# Recognizing a helix and a strand edge: a nanobody against a YagK/YfjJ protein

A site where a helix lies beside an exposed strand poses a mixed chemical problem. The strand offers backbone groups that need precisely aligned hydrogen-bond partners, while the surrounding side chains place aromatic, aliphatic and charged groups close together. Here a nanobody faced such a site on a YagK/YfjJ domain-containing protein from Shewanella.

Target sequence: MAKNFIDQFFNMLSHYKRVHVIRFDLHQRDYNPDNSRMTKFIRRLKKRLIAKYKLIRIGYCWVREQDTAAAQHYHYVLFLDQRVVNYPHKVLSIIAEVWQQMAGFSYTPKHCYYNVTRDDYLTMLKVVYRISYFAKVKGKGNRPPQTKDYSTSRIRYKS

Starting nanobody: QVQLVESGGGLVQAGGSLRLSCAASRRSFRPQEMAWFRQAPGKEREFVAKIIWRDGSATYGDSVKGRFTISRDNAEYLVYLQMDSLKPEDTAVYYCAAARGLYEDDDELYFNYWGQGTQVTVSS

A model of the two together, with the target as the first chain:
């Protein structure tokens, strides 16, 4: 799973010299046994971001976590063309609005974004470390056996 | 579109108290965070206080800690700023702000909804 997240990050860098990376969480009140709400959230978020920014590709990864809480929550990262999105604030506002309309609430931690260029290896390592940390998420196995605890975009490497 | 409306500003002597109120123009507006910021002439806008709507927890800027209290009315979706022991350096335009998400950081850029501001003047 961490490899799939890292691949999406570098596949986005294969398309764009500069990638904007945004880290956030989605919380919900009630337990759901599956992750169908994430499919709806991503579809709605993509629609809003494409309309506002005319984005061609939107990279994303998420992992499900449920520790001692009654309902699961999701750790997210987005990968966007930095030439179009270089600050996270408007994107985070749209995320909060979309998820609130689905009866949830978002949480954004400190140091929630990175601006990464292809030749900036230190920032690349910080991003890889940050998204690899998702693999250590406690309680992510609290779901039906057939339900995956993560998903990613399907951005292909630019050959 | 949502507008926030502040009220309760005015002139007060040092050591006095004022209570500011903030209301949204639309009853359906349900933010997760509401905050007060202030701006004195010639200065940068400064964080004053924030309340998290879900649990009522509050955080304060260092310059107002112990003197100001942010609170809420859940039923009316109103936010208050009780300002006690006012000093001349508290003189500023006070702004109500709101965000739909929760943010660990108090950066004003996370707040997407703002009031017009209300003047507070503390005379010596």
């Amino acid at each position: 799973m961490a490899k799939n997240f890292i691949d999406q990050f570098f596949n986005m860098l294969s398309h764009y010299k500069r990638v904007h990376v945004i880290r956030f969480d989605l919380h919900q009140r009630d337990y759901n046994p599956d992750n169908s709400r994430m499919t709806k959230f991503i579809r709605r978020l993509k629609k809003r971001l494409i309309a506002k920014y005319k984005l061609i590709r939107i990279g994303y990864c998420w992992v499900r976590e449920q520790d001692t809480a009654a309902a699961q929550h999701y750790h997210y990262v987005l990968f966007l063309d930095q030439r179009v999105v270089n600050y996270p604030h408007k994107v985070l506002s749209i995320i909060a609005e979309v998820w609130q309309q689905m009866a949830g609430f978002s949480y954004t931690p400190k140091h929630c974004y990175y601006n990464v260029t292809r030749d900036d290896y230190l920032t690349m390592l910080k991003v890889v470390y940050r998204i690899s940390y998702f693999a250590k998420v406690k309680g992510k196995g609290n779901r039906p056996p057939q339900t995956k605890d993560y998903s990613t975009s399907r951005i292909r490497y630019k050959s | 579109q949502v507008q926030l409306v502040e009220s309760g500003g005015g002139l007060v002597q040092a050591g006095g108290s004022l209570r500011l109120s903030c209301a949204a123009s639309r009853r359906s507006f349900r933010p997760q965070e509401m905050a007060w910021f202030r701006q004195a002439p010639g200065k940068e806008r400064e964080f004053v206080a924030k309340i998290i709507w879900r649990d009522g927890s509050a955080t304060y800027g260092d310059s107002v800690k112990g003197r100001f209290t942010i609170s809420r009315d859940n039923a009316e979706y109103l936010v208050y700023l009780q300002m006690d022991s006012l000093k001349p350096e508290d003189t500023a335009v006070y702004y109500c702000a709101a965000a739909r998400g929760l943010y660990e950081d108090d950066d004003e850029l996370y707040f997407n909804y703002w009031g017009q501001g209300t003047q507070v003047t503390v005379s010596s």

Residues are numbered sequentially along each chain, without an antibody numbering scheme. All structures and effects on binding described here came from a prediction model, and none was measured in a laboratory.

The target's helix presented H89, L92, S93, A96, E97 and Q100, and its strand ran from F105 to Y107 into a loop bearing T108, P109 and K110. The nanobody met this surface mainly through its third hypervariable loop, CDR3, with further contacts from CDR1 and CDR2. Each candidate was compared with the parent sequence, meaning the best design at that point.

## 1. Position 102

Mutating L to G at position 102 in CDR3 gave a far poorer predicted binder, and the parent sequence was kept. The leucine had rested against target F105 and Y107, while its backbone hydrogen-bonded to that of target S106 and T108. The candidate could not be placed reliably. Glycine removes packing surface and frees the backbone, and in this sequence either effect may have unsettled the loop.

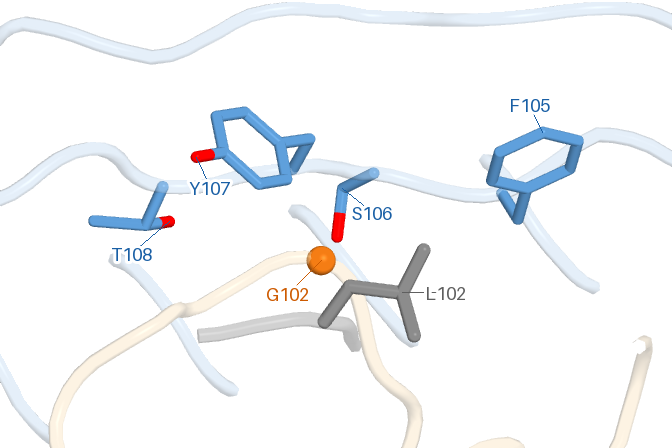
L to G at position 102 is overlaid on the parent's pose, with the old side chain gray, the new residue orange, and target F105, S106, Y107 and T108 blue. Here and below, any dashes link polar atoms that lie close in one sampled model; the text goes by what most predictions agree on, which may be fewer bonds.

## 2. Position 112

With N to D at position 112 in CDR3, predicted affinity increased, and this candidate became the parent sequence. Both residues hydrogen-bonded to target S93. Aspartate has nearly the shape of asparagine, and its charged carboxylate may have been a better acceptor for the serine hydroxyl.

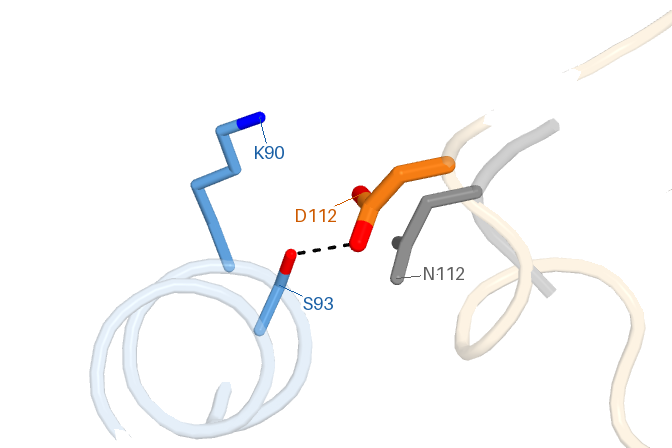
N to D at position 112 is shown with target K90 and S93.

## 3. Positions 109 and 110

A candidate combining L to E at position 109 with Y to D at position 110 ranked far lower and was discarded. In the parent's CDR3, L109 had lain against target H89, and Y110 against target H89 and L92. No dependable pose emerged afterwards. Neighbouring carboxylates were probably poor cover for a partly nonpolar patch, although the mutations' effects could not be separated.

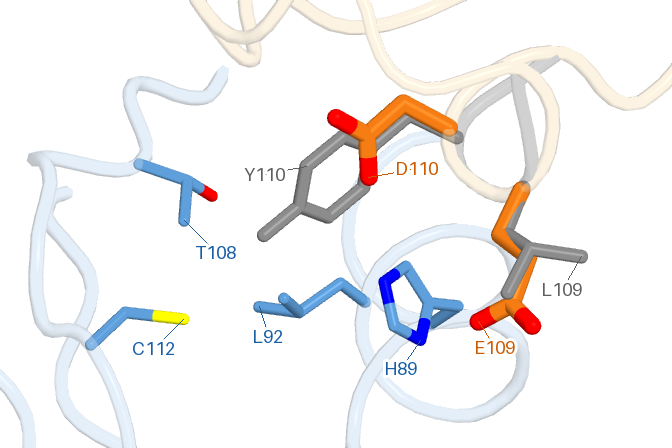
L to E at position 109 and Y to D at position 110 are overlaid on the parent's pose near target H89 and L92.

## 4. Positions 105 and 110

Pairing D to Y at position 105 with Y to L at position 110 decreased predicted affinity sharply, so neither was kept. Binder D105, in CDR3, had only grazed target K110, whereas binder Y110 had covered target H89 and L92. The model found no convincing complex. Leucine may have been an inadequate substitute for the ring, but the new tyrosine could also have interfered.

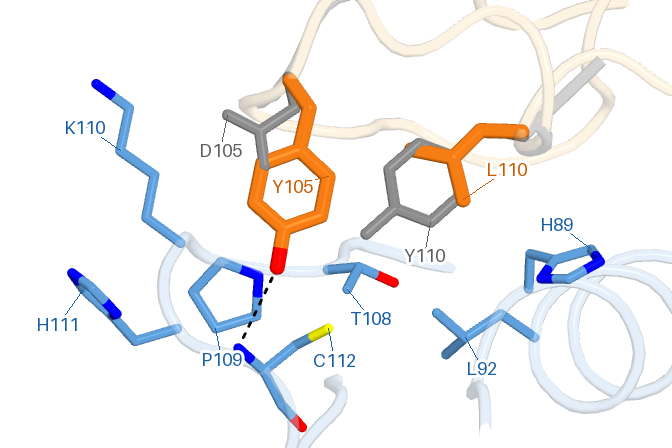
D to Y at position 105 and Y to L at position 110 appear with target residues including H89, L92 and K110.

## 5. Position 103

The candidate carrying Y to L at position 103 was predicted to bind far more weakly and was set aside. This CDR3 tyrosine had bridged L92 in the target's helix and T108 in its loop. With leucine, the nanobody's placement became uncertain, suggesting that hydrophobicity alone could not replace the ring's reach and flat face.

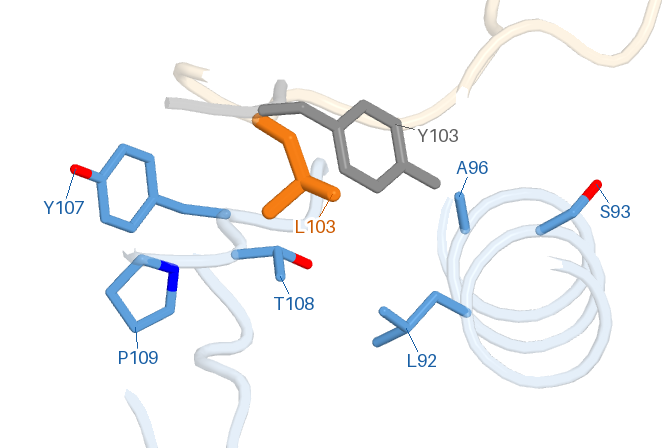
Y to L at position 103 is overlaid on the parent's pose among target residues including L92, A96 and T108.

## 6. Positions 100 and 107

Together, R to S at position 100 and D to K at position 107 left predicted affinity about the same, and the parent sequence stood. Binder R100 had packed against target E97 and Q100 and hydrogen-bonded to the latter, whereas serine merely brushed these residues and A96. Further along CDR3, D107 had hydrogen-bonded to target H89, and lysine found no lasting partner. The lost contacts seemed dispensable, unless the mutations offset each other.

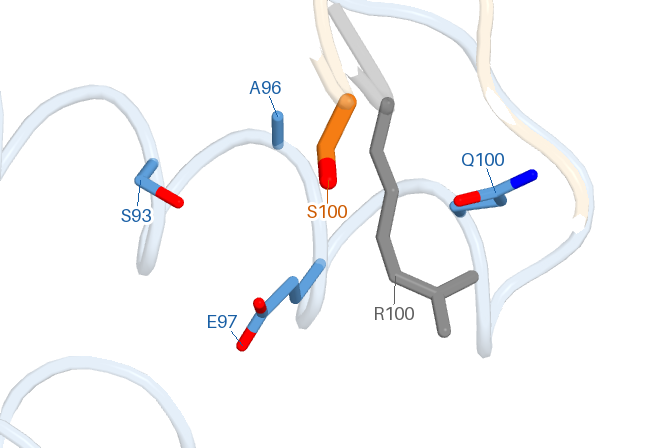
R to S at position 100 is shown beside target S93, A96, E97 and Q100.

## 7. Position 103

Changing Y to V at position 103 produced a much poorer predicted binder, which was dropped. The tyrosine's packing against target L92 and T108 gave way to a complex too uncertain to interpret. Valine is shorter still than leucine and presumably could not span the gap between helix and loop.

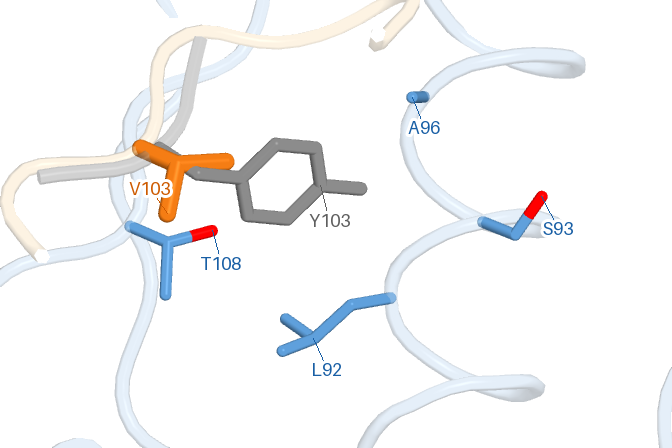
Y to V at position 103 appears with target L92, S93, A96 and T108.

## 8. Position 110

After mutation of Y to R at position 110, the nanobody was expected to be a much weaker binder, and the parent sequence was retained. The tyrosine had lain across target H89 and L92, and arginine yielded no trustworthy pose. This single mutation showed that the position mattered in its own right, probably because a neutral ring suited the histidine and leucine better than a flexible cation did.

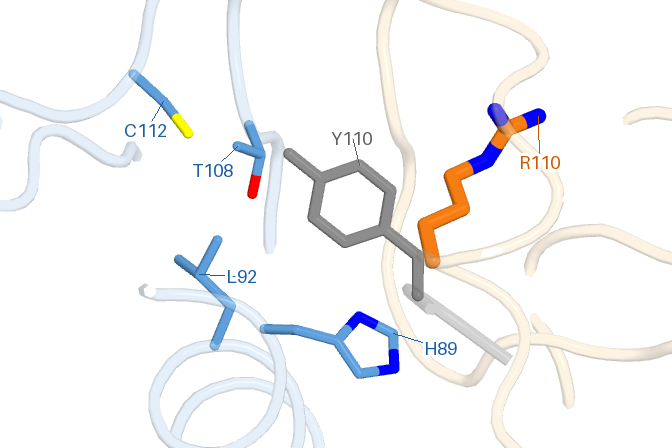
Y to R at position 110 is shown with target H89, L92, T108 and C112.

## 9. Position 112

Predicted affinity decreased greatly with D to W at position 112, so aspartate stayed. It had hydrogen-bonded to target S93, whereas the tryptophan candidate had no well-defined placement. A position that accommodated asparagine and aspartate may have lacked room for an indole, which also cannot accept a hydrogen bond as they do.

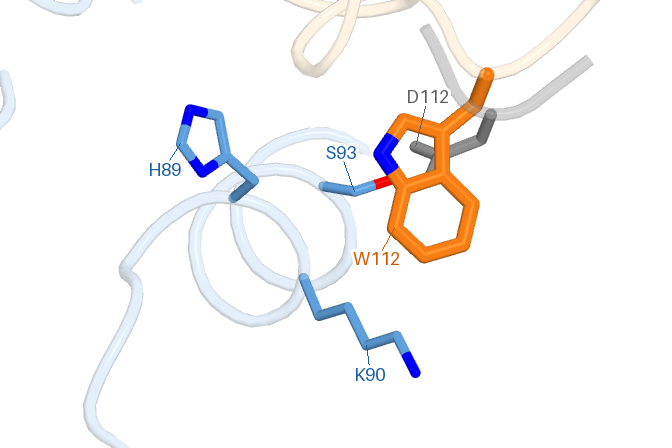
D to W at position 112 appears beside target H89, K90 and S93.

## 10. Position 109

The candidate with L to Q at position 109 was predicted to bind more tightly and became the parent sequence. Glutamine packed against target H89 as leucine had, so the contacts did not explain the gain. Its amide may have been better suited to the company of a polar histidine ring.

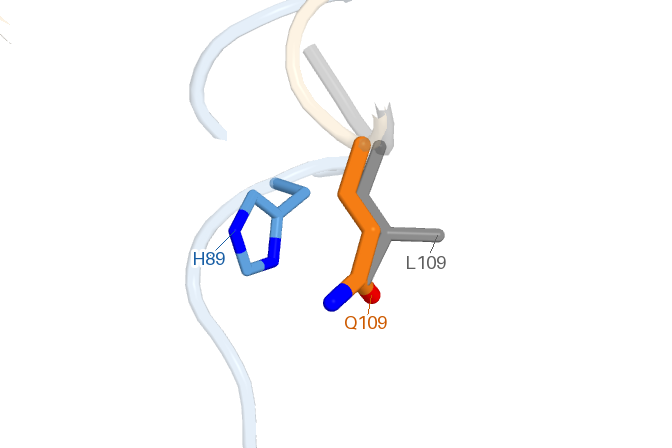
L to Q at position 109 is shown against target H89.

## 11. Position 54

In CDR2, R to Y at position 54 left the ranking essentially unchanged and was not adopted. Arginine had leaned on target F105, while tyrosine made no persistent contact with the target. The arginine's packing therefore appeared to contribute little.

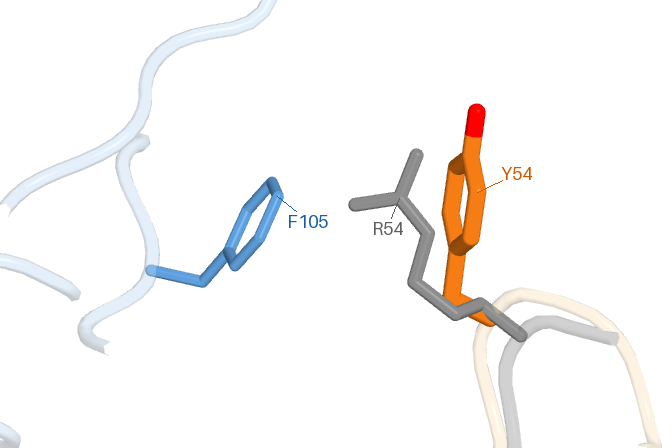
R to Y at position 54 appears with target F105.

## 12. Position 100

Introducing R to P at position 100 made the candidate rank far lower, and it was rejected. Proline packed against target S93 and A96 in place of arginine's contacts with E97 and Q100, and binder D112 came close to the like charge of target E97. Since serine had been tolerated in candidate 6, the loss of arginine was an unlikely sole cause. Proline's rigid backbone may have distorted CDR3, with charge repulsion adding to the cost.

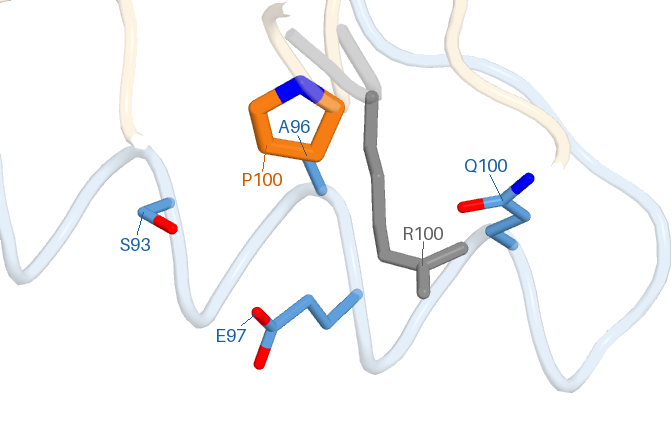
R to P at position 100 is shown with target S93, A96, E97 and Q100.

## 13. Position 33

Predicted affinity held about level with E to S at position 33 in CDR1, and the parent sequence remained. Neither residue engaged the target consistently, which fitted the indifference to removing this charge.

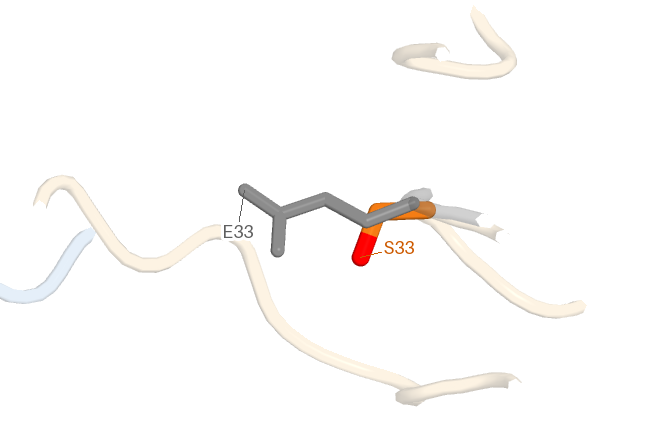
E to S at position 33 is shown with no target residue near enough to draw.

## 14. Positions 100 and 104

A candidate bearing R to F at position 100 and E to W at position 104 was expected to be a far weaker binder and went no further. Phenylalanine lay against target A96, E97 and Q100 but lacked arginine's hydrogen bond to Q100. Tryptophan preserved the CDR3 backbone pairing with target T108 and the packing on P109 and K110, but lost glutamate's hydrogen bonds to target Y107 and the K110 backbone. A new salt bridge between binder D112 and target K90 was not enough to compensate. Exchanging polar bonds for bulk was a plausible cause, though neither mutation could be singled out.

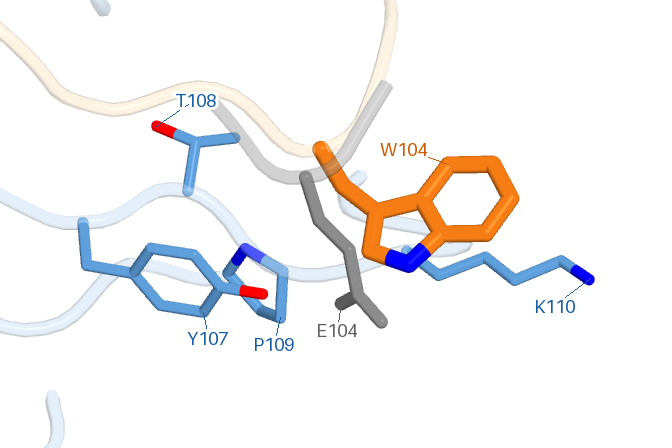
E to W at position 104 appears with target Y107, T108, P109 and K110.

## 15. Positions 102 and 106

Combining L to G at position 102 with D to N at position 106 gave a better predicted binder, which became the parent sequence. Glycine gave up leucine's packing on target F105 and Y107 but maintained the backbone pairing with S106 and T108. Binder position 106, also in CDR3, had no stable target contact before or after. Elsewhere, binder Q32 gained a hydrogen bond to the backbone of target S106, binder R100 stopped packing on target Q100, and binder E104 lost its hydrogen bond to target Y107.

The same glycine had been very costly in candidate 1, so its effect evidently depended on context. The binder's new N106, its inherited Q109 and D112, or some combination may have helped the loop hold its place without leucine.

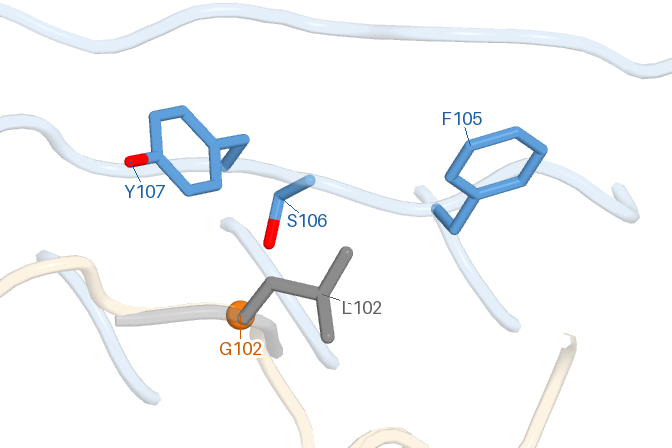
L to G at position 102 is shown beside target F105, S106 and Y107.

## 16. Position 104

With E to V at position 104, the nanobody was predicted to bind much more weakly, and glutamate was kept. It had packed along target Y107, P109 and K110 and hydrogen-bonded to the backbones of T108 and K110. The valine candidate could not be positioned with confidence. A short, branched hydrocarbon probably lacked both the reach and the polarity for this loop.

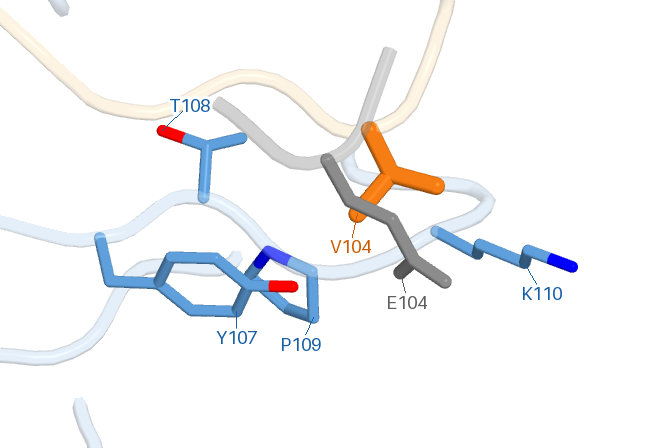
E to V at position 104 appears with target Y107, T108, P109 and K110.

## The resulting design and the preferences of the site

Candidate 15 was the best design overall, ranking far higher than the starting nanobody, with a confidently predicted interface. It carried L to G at position 102, D to N at position 106, L to Q at position 109 and N to D at position 112. In its modelled complex, binder Q109 hydrogen-bonded to target H89 as well as packing against it.

Final sequence: QVQLVESGGGLVQAGGSLRLSCAASRRSFRPQEMAWFRQAPGKEREFVAKIIWRDGSATYGDSVKGRFTISRDNAEYLVYLQMDSLKPEDTAVYYCAAARGGYEDNDEQYFDYWGQGTQVTVSS

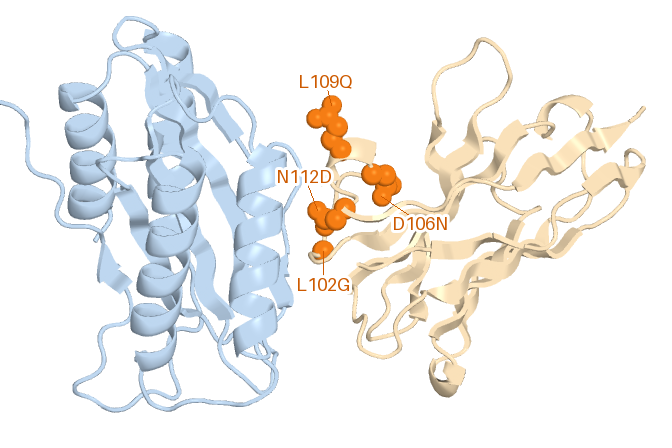
The whole final complex is shown with the target pale blue, the binder pale orange and the side chains that differ from the start as orange spheres.

The predictions favored a CDR3 whose backbone at positions 102 and 104 paired with target S106 and T108, supported by tyrosines at 103 and 110 over the patch around target L92. They also favored glutamate at binder position 104 along the target's loop, glutamine at 109 beside target H89, and a small acceptor at 112, preferably aspartate, facing target S93. Binder positions 33 and 54 tolerated the mutations tried, as did 100 and 107 when changed together to serine and lysine. Glycine at 102 was favored only alongside the other retained mutations.

The changes to avoid, according to the predictions, were aliphatic replacements for the ring at 103, loss of the ring at 110, valine at 104, proline at 100, a bulky residue at 112, and large aromatics at 100 and 104 together.